Fitting an antibody Fv to a DUF7716 domain

This site asks a binder to cover a surface of mixed chemistry, where acidic and basic side chains lie among exposed aromatic rings. Burying the rings can pay, but every charge or polar group buried alongside them needs a partner to replace the water it loses. The target is a DUF7716 domain-containing protein from Bacillota, and the sequence may represent just one domain of it. All structures and outcomes here come from computational prediction of the interface, with nothing measured at the bench.

Target: METEKYVRTPISLEQLFKLDTDMLDEHDLYAKKDIVKFDINTLVYLDDLIDVDDDTDDEIYPSFALNLNLQWLFSGQVISDIIVNTQHQLTNPTVNDYIKNFIYYHKHDCFITF

Starting Fv: VH: QVQLQESGAEVMKPGASVKISCKATGYTSDSDITEWVKQRPGHGLEWIGEIDADLDFIYYNEKFKGKATFTADTSSNTAYMQLSSLTSEDSAVYYCARRDEESDYWGQGTTLTVSS VL: DIELTQSPATLSVTPGDSVSLSCRASQSILMYLHWYQQKSHESPRLLIKYATQRMSGIPSRFSGSGSGTDFTLSINSVETEDFGMYFCQQAYNLPRTFGGGTKLEIK

A model of the two together, with the target as the first chain:
């Protein structure tokens, strides 16, 4: 599925891992602030890269994410890295395997060991 | 501000067990994972493993499986590491650590000396 | 386990010198490498996360570079407070592992 078609729209984690990886590193991943637990149906958003004020180190959110009061999660590159890391460990990984690694990484700042 | 306070230094005999505590204070962030690290002179830093009390998740580095046991008391915000069947190889400084997006936090270290 | 090899084991320098510390991984870890500083009688402190991202409060003379298997910590114009041990750590696969360290000492 073509990533650019889904920028600034709600997508589930299941849909996220079905996107083409070519353009993921050009976006950051955002989510609603009230999410307590991530799962296959959790909605996330791709938007522009978060910026940092050189003088204050304050994060500068893109307009869409700011208007929806979203929280930044991490770079879209991390999604590509989850796919690569999972494929290094499993012969025929499923979308559920990618989501398990996503959930672990978000909580632990490290990729899961299967 | 987050502070991690470890229990005091221990002198133990071979074959004994010891339990090191790591109490977190001032913590209001969403990170509740405690990591444990061993440091001996000449051997650098070794990651022992981690415990996430909220998810009932524990991971042990294989080198420490059977040696280290992690527990936690969420009501006191304290993590524990028990070391069993102590030998001289267990003499080291042991750190607990936590991280958030902006900083890492380390206990002051617990010196364990195992001697006959 | 992913092995990290740091070199050199010791760097002897004069304050004001610029130095580079190397960390090599036994397999690709993409950008999932962290750098720690440990001064004498202190706990470790995270300097750089994810190969290049300087932590809050870390002076700009510290920078990280590299990806895949080869990583570098650079210190531009070493200050007297910088002497101590430097460790790399990978966070690509469990168990997390550290390199053997580089000692930065006064010449």
């Amino acid at each position: 599925m073509e990533t650019e078609k889904y920028v600034r729209t709600p997508i589930s984690l299941e849909q996220l891992f079905k996107l083409d990886t070519d353009m993921l590193d050009e976006h950051d991943l955002y989510a609603k602030k009230d999410i307590v637990k991530f799962d296959i149906n959790t909605l996330v958003y791709l938007d522009d890269l978060i910026d940092v004020d050189d003088d204050t180190d304050d994060e500068i959110y893109p307009s869409f994410a700011l208007n929806l009061n979203l929280q930044w999660l991490f770079s879209g590159q991390v999604i590509s890295d989850i796919i690569v890391n999972t494929q290094h460990q499993l012969t025929n990984p499923t979308v559920n395997d990618y989501i398990k690694n996503f959930i672990y990484y978000h909580k632990h700042d490290c990729f899961i060991t299967f | 501000q987050v502070q991690l306070q470890e229990s005091g230094a221990e002198v133990m005999k071979p074959g004994a067990s010891v339990k090191i505590s790591c109490k977190a204070t001032g913590y209001t962030s969403d990170s509740d994972i405690t990591e444990w690290v061993k440091q001996r002179p000449g051997h650098g830093l070794e990651w022992i493993g981690e415990i996430d009390a909220d998810l009932d998740f524990i991971y042990y580095n294989e080198k420490f499986k059977g040696k280290a046991t992690f527990t936690a008391d969420t009501s006191s915000n304290t993590a524990y590491m028990q070391l069993s069947s102590l030998t001289s190889e267990d003499s080291a400084v042991y750190y607990c650590a936590r991280r958030d997006e902006e900083s890492d936090y380390w206990g002051q270290g617990t010196t364990l000396t195992v001697s006959s | 386990d992913i092995e990290l090899t740091q070199s050199p084991a010791t760097l002897s320098v004069t304050p004001g010198d610029s130095v580079s510390l190397s960390c090599r991984a036994s397999q690709s870890i993409l950008m999932y490498l962290h750098w720690y500083q440990q001064k004498s009688h202190e706990s470790p402190r995270l300097l750089i996360k994810y190969a290049t991202q300087r932590m809050s409060g870390i002076p700009s003379r510290f920078s990280g570079s590299g990806s895949g298997t080869d990583f570098t910590l650079s210190i531009n114009s070493v200050e007297t407070e910088d002497f101590g041990m430097y460790f790399c750590q990978q966070a690509y696969n469990l168990p997390r592992t550290f390199g053997g360290g580089t000692k930065l000492e006064i010449k």

Numbering runs sequentially along each chain and follows no antibody scheme. Binder residues carry VH or VL, and residues without either belong to the target. At the start, CDR-H2 faces the helical residues Tyr104, Lys107 and His108. CDR-L1 and CDR-L3 cover Asp81 and Asn85, also helical, and the loop from Asp109 to Thr113. Each design is made from the running best and compared with it.

The first design, VL p.Leu94Lys, ranks far lower. In CDR-L3, VL Leu94 lies against Tyr104 and Cys110 and makes a backbone hydrogen bond to Thr113. With lysine, the complex has no reliable predicted arrangement. A positive charge may be hard to accommodate in these surroundings as they stand.

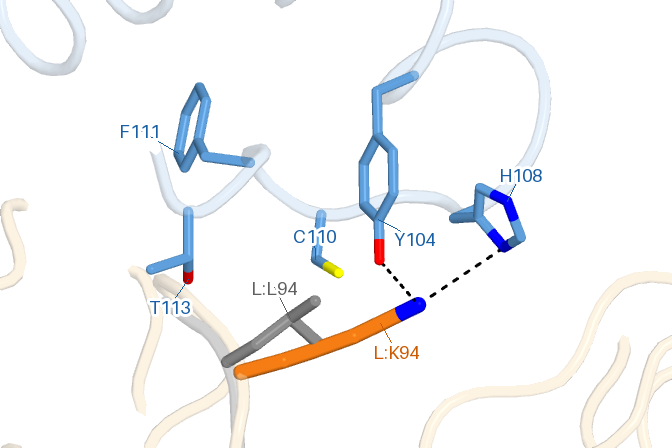
VL p.Leu94Lys near Tyr104, His108 and Cys110, with the old side chain gray, the new one orange and target residues blue. These views use one predicted model apiece and draw its polar contacts as dashes; some don't hold up in repeat predictions, and the text doesn't count them.

VH p.Phe57Val + p.Arg99Tyr ranks lower. VH Phe57, in CDR-H2, rests against Tyr104 and His108, while VH Arg99, in CDR-H3, only grazes His108 and Asp109. The variant cannot be placed with confidence. Shrinking the ring or removing a positive charge near Asp109 could each be responsible.

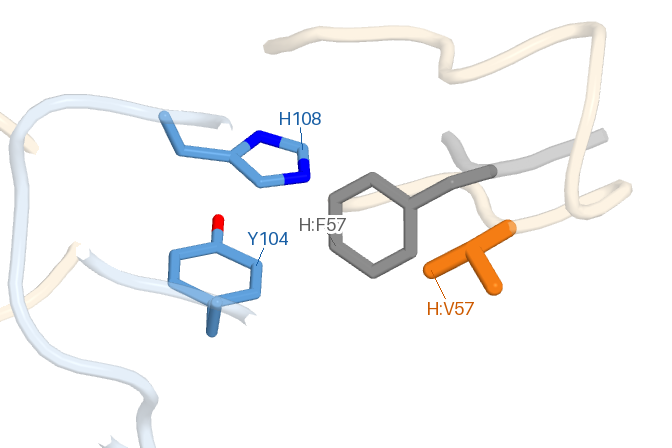
VH p.Phe57Val with target Tyr104 and His108.

With VH p.Asp52Lys, the design ranks far lower. VH Asp52 forms a salt bridge from CDR-H2 to Lys107 and also touches His108. No dependable pose emerges after the edit, most likely because an attractive pair has become two positive charges facing each other.

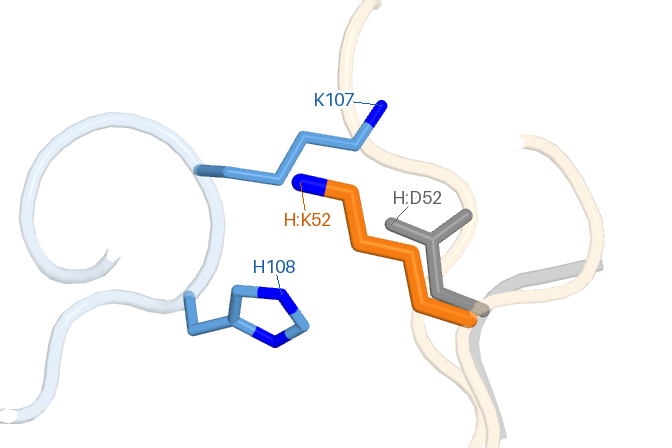
VH p.Asp52Lys, laid onto the earlier design's pose, with Lys107 and His108.

VH p.Glu50Asn + p.Glu101Arg leaves the ranking about level. VH Glu50, in CDR-H2, hydrogen bonds to Tyr104 and His108, which the shorter asparagine hardly reaches. In CDR-H3, VH Glu101 only brushes Trp72, whereas arginine lies against it and hydrogen bonds to its backbone. A loss and a gain may cancel, and neither edit is kept.

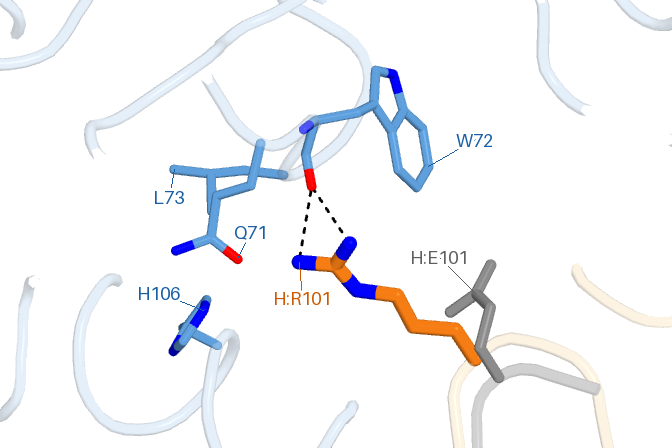
VH p.Glu101Arg with Gln71, Trp72, Leu73 and His106.

Next, VL p.Leu94Tyr ranks lower. The leucine's contacts with Tyr104, Cys110 and Thr113 give way to an uncertain pose. Tyrosine offers more surface, but its rigid ring may fit this spot less well than a compact aliphatic chain.

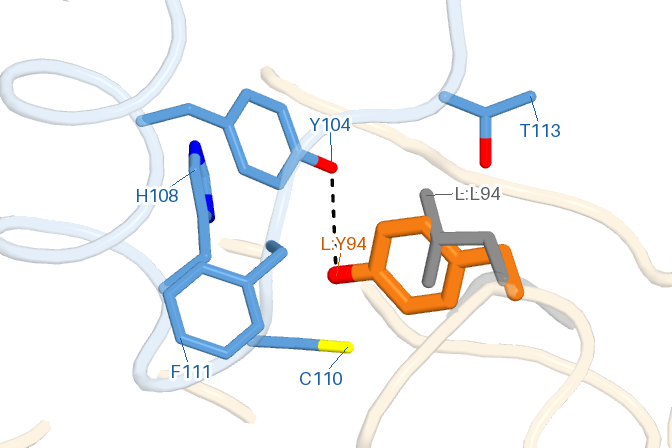
VL p.Leu94Tyr with Tyr104, His108, Cys110, Phe111 and Thr113.

The pair VH p.Phe57Leu + VL p.Tyr32Gln ranks lower. In CDR-L1, VL Tyr32 hydrogen bonds to Asp81 and nestles against Tyr105 and Phe111. Glutamine could supply a hydrogen bond but has no ring for those aromatic neighbours. The ring of VH Phe57 also leaves Tyr104 and His108, and the variant has no trustworthy pose, so the cost cannot be assigned to either edit.

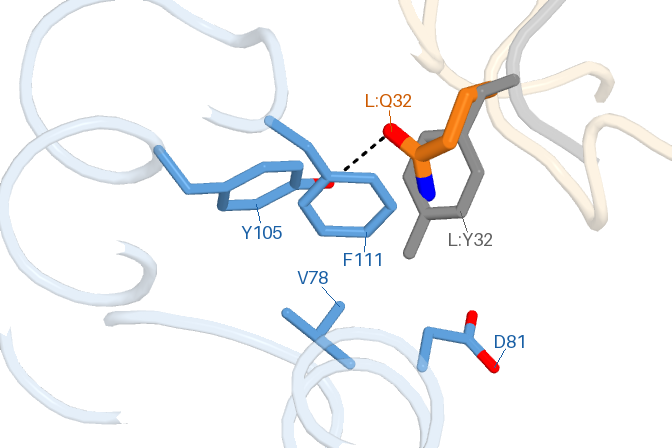
VL p.Tyr32Gln with Val78, Asp81, Tyr105 and Phe111.

VH p.Phe57Tyr + VL p.Leu30Tyr ranks about the same. VH Tyr57 keeps the phenylalanine's contacts with Tyr104 and His108. In CDR-L1, VL Leu30 had touched Asp81, but its replacement only skims Val84 and His88. Elsewhere, VL Tyr50 meets Asp109 and VL Arg54 gains a salt bridge to target Asp57, while hydrogen bonds from VL Leu94 to Thr113 and from VL Arg96 to the Asp109 backbone disappear. Contacts shift without evident benefit, and the starting Fv remains the running best.

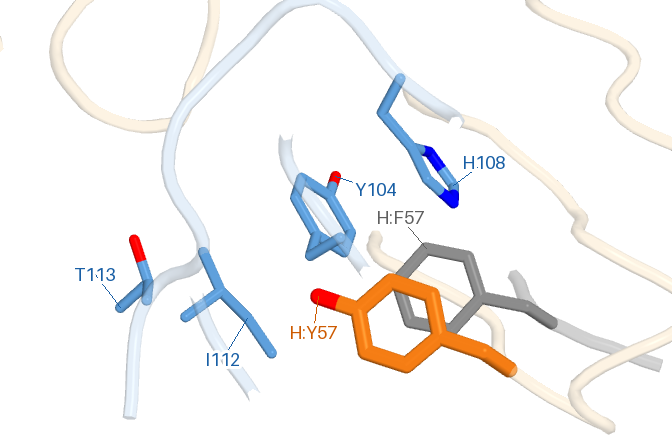
VH p.Phe57Tyr with Tyr104, His108, Ile112 and Thr113.

For VL p.Asn93Glu, the ranking is far lower. VL Asn93, in CDR-L3, makes only glancing contact with Asn85, Gln89, Cys110, Phe111 and Thr113, yet glutamate leaves the complex without a credible pose. Such light contacts do not explain the size of the drop. The small amide may suit a tight space or help shape the loop.

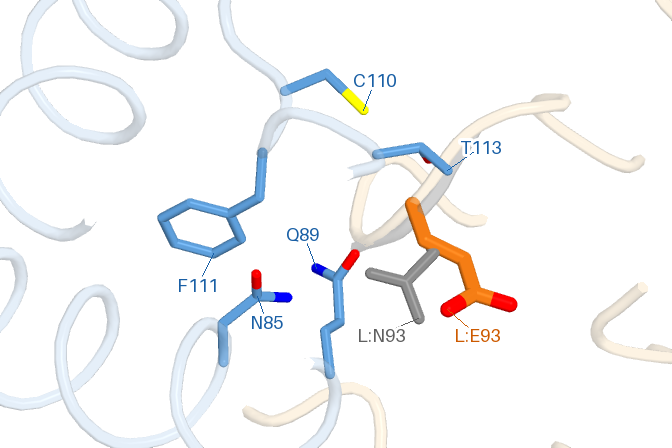
VL p.Asn93Glu, laid onto the earlier design's pose, with Asn85, Gln89, Cys110, Phe111 and Thr113.

VH p.Phe57Glu ranks higher and becomes the running best. The contacts alone do not explain this: the ring's packing against Tyr104 and His108 shrinks to a faint touch on His108, and VL Arg96 loses its hydrogen bond to the Asp109 backbone. Longer-range attraction toward Lys107 is one possibility. The ring is evidently dispensable when an acid takes its place.

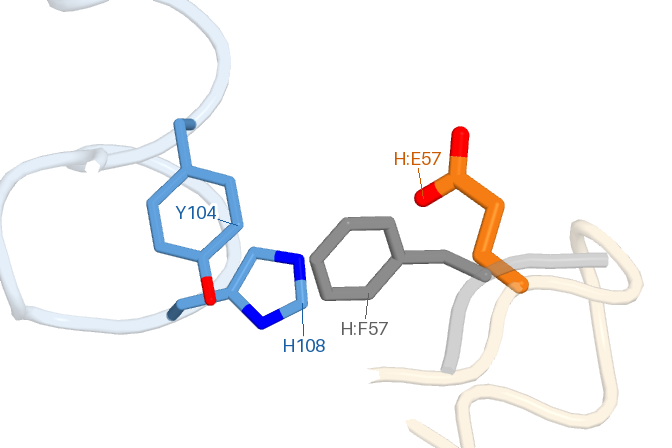
VH p.Phe57Glu with Tyr104 and His108.

On this background, VH p.Arg99Lys makes no appreciable difference to the ranking. VH Arg99 now forms a salt bridge with Asp109, whereas lysine finds no lasting partner. That bridge may be worth little, or keeping the charge nearby may be enough. The arginine stays.

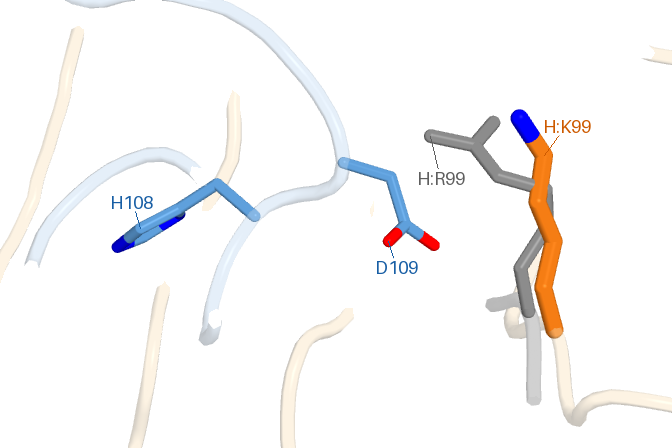
VH p.Arg99Lys with His108 and Asp109.

VH p.Glu102Phe + VL p.Tyr50His ranks higher, and both edits are carried forward. In CDR-H3, VH Glu102 had no consistent contact, but phenylalanine settles against the strand residues Val52 and Glu59. In CDR-L2, VL Tyr50 gives up a hydrogen bond to Tyr105, and the histidine sits only loosely by Tyr105 and Asp109. Meanwhile VH Glu101 closes onto Trp72, VL Leu30 reaches Val84, and VL Ser56 hydrogen bonds to target Asp57. Trading an acid for a ring beside acidic Glu59 makes chemical sense, although the pair does not show which edit helps.

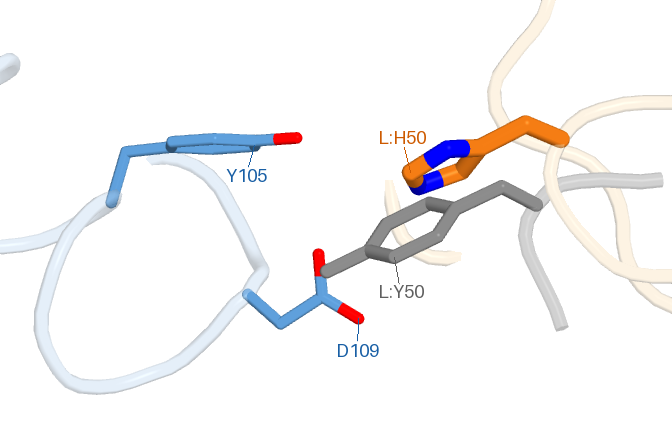
VL p.Tyr50His with Tyr105 and Asp109.

VL p.Tyr32Arg + p.Leu94Tyr ranks far lower, with no convincing pose. Arginine could in principle pair with Asp81, but it removes the ring of VL Tyr32 from Tyr105 and Phe111. The other edit again disturbs the contact of VL Leu94 with Tyr104 and Cys110. Since that edit already ranked lower alone on the starting Fv, the arginine's share is uncertain.

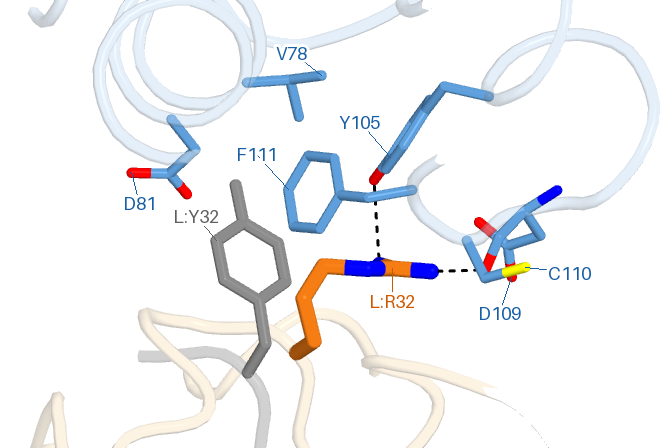
VL p.Tyr32Arg with Val78, Asp81, Tyr105, Asp109, Cys110 and Phe111.

Removing a hydroxyl from CDR-L3 with VL p.Tyr92Phe gives a design that ranks lower. Phenylalanine preserves the packing against Asn85 and Phe111 and the backbone hydrogen bond to Asn85, but the hydrogen bond to His88 is gone. A new contact between VH Tyr59 and Tyr104 does not make up the difference. The hydroxyl appears to be useful against this polar patch.

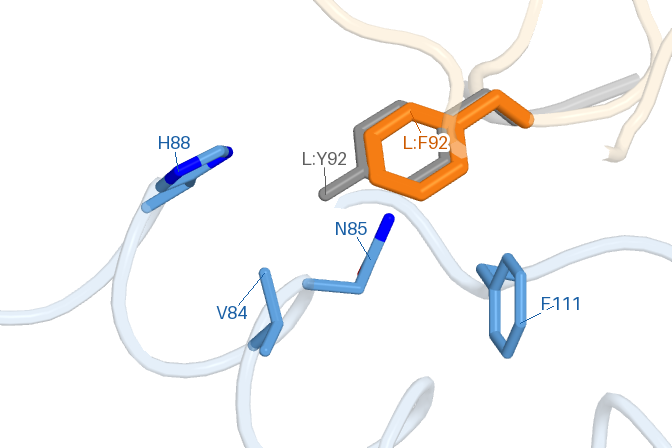
VL p.Tyr92Phe with Val84, Asn85, His88 and Phe111.

The design VL p.His50Tyr + p.Asn93Ile ranks far lower. Restoring VL Tyr50 recovers the hydrogen bond to Tyr105. VL Asn93 had lightly touched Asn85, Gln89, Cys110 and Thr113, and isoleucine retains only a slight contact with Asn85. The reversion could contribute, but both replacements of VL Asn93 have now accompanied steep drops, suggesting a role that its contacts understate.

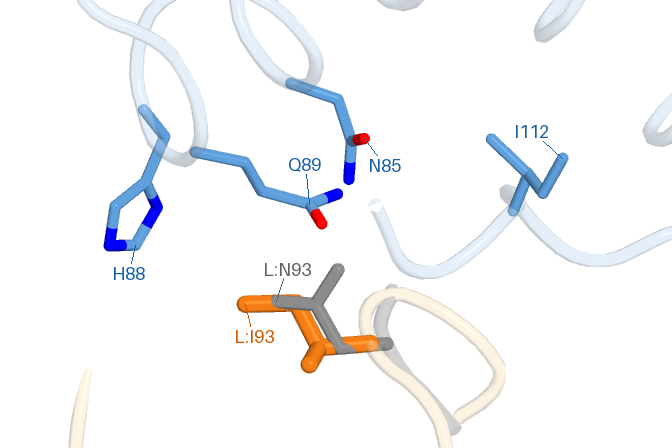
VL p.Asn93Ile with Asn85, His88, Gln89 and Ile112.

VH p.Leu55Asp + VL p.Leu94Lys ranks higher and becomes the running best. In CDR-H2, VH Leu55 merely leaned on Lys107, whereas aspartate forms a salt bridge with it, and VH Glu57 now does too. VL Lys94 gives up the leucine's contacts with Tyr104 and Thr113, keeps Cys110, and lies along His108 with a hydrogen bond to it. VL Met31 reaches Gln77 and VL Tyr92 gains a hydrogen bond to Asn85, while VH Ile33 leaves Lys107 and His108 and VH Glu50 loses its bond to Tyr104.

This same lysine ranked far lower alone on the starting Fv. The more acidic CDR-H2 may now make its charge tolerable, but whether it helps or is simply carried by the aspartate is unresolved.

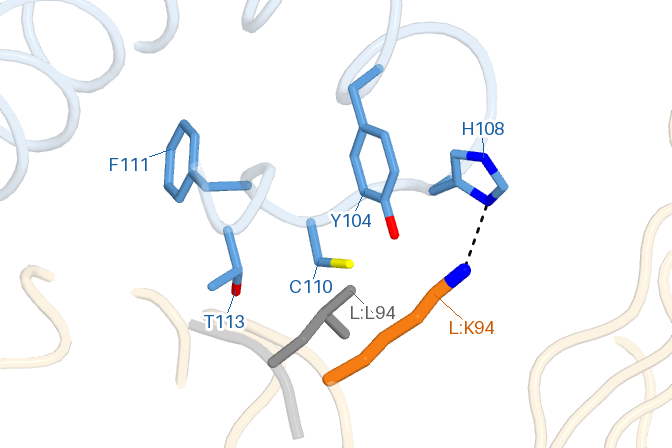
VL p.Leu94Lys with Tyr104, His108, Cys110, Phe111 and Thr113.

VH p.Ser103His + VL p.Tyr92Phe ranks lower. At VH position 103, in CDR-H3, neither side chain makes a persistent target contact. VL Phe92 keeps the packing and main-chain hydrogen bond with Phe111 but loses the tyrosine's hydrogen bond and packing with Asn85, and VL Leu30 slips off Val84. This agrees with the earlier loss of that hydroxyl, though an indirect effect of the histidine remains possible.

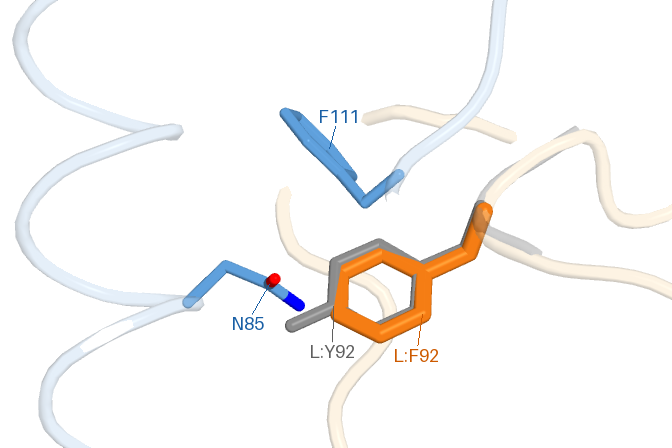
VL p.Tyr92Phe with Asn85 and Phe111.

The overall best design carries VH p.Leu55Asp + p.Phe57Glu + p.Glu102Phe and VL p.Tyr50His + p.Leu94Lys. It ranks far higher than the start and its interface is confidently predicted, although real binding is untested.

Final Fv: VH: QVQLQESGAEVMKPGASVKISCKATGYTSDSDITEWVKQRPGHGLEWIGEIDADDDEIYYNEKFKGKATFTADTSSNTAYMQLSSLTSEDSAVYYCARRDEFSDYWGQGTTLTVSS VL: DIELTQSPATLSVTPGDSVSLSCRASQSILMYLHWYQQKSHESPRLLIKHATQRMSGIPSRFSGSGSGTDFTLSINSVETEDFGMYFCQQAYNKPRTFGGGTKLEIK

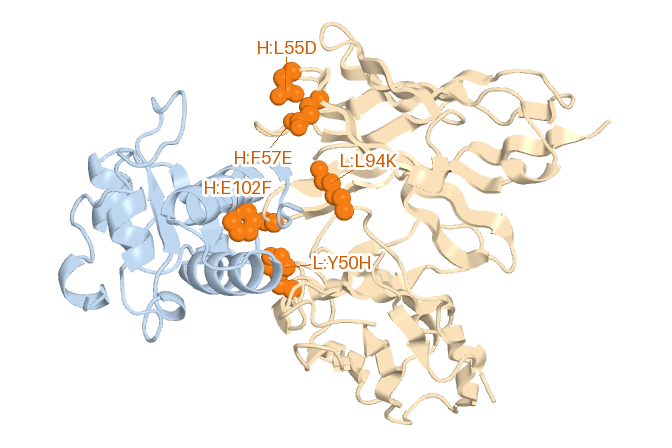
The whole final complex, with the target pale blue, the binder pale orange and side chains that differ from the start as orange spheres.

The predictions favor acids around Lys107, supplied by VH Asp52, VH Asp55 and VH Glu57, and disfavor charge reversal at VH position 52. Neighbouring His108 takes hydrogen bonds from VH Glu50 and VL Lys94 and, through its backbone, from VL Arg96. VH Arg99 pairs with Asp109, though lysine there ranks similarly. The favored design also extends CDR-H3 toward the strands, with the ring of VH Phe102 against Ile50, Val52, Glu59 and Trp72.

On the light chain, the predictions favor tyrosines at VL positions 32 and 92, whose rings meet Phe111 while their polar groups engage Asp81 and Asn85. The evidence is clearest for the hydroxyl of VL Tyr92, since VL Tyr32 was only changed in pairs. They also favor keeping VL Asn93, avoiding tyrosine at VL position 94, and using lysine there only alongside the other retained edits, including the acidic CDR-H2.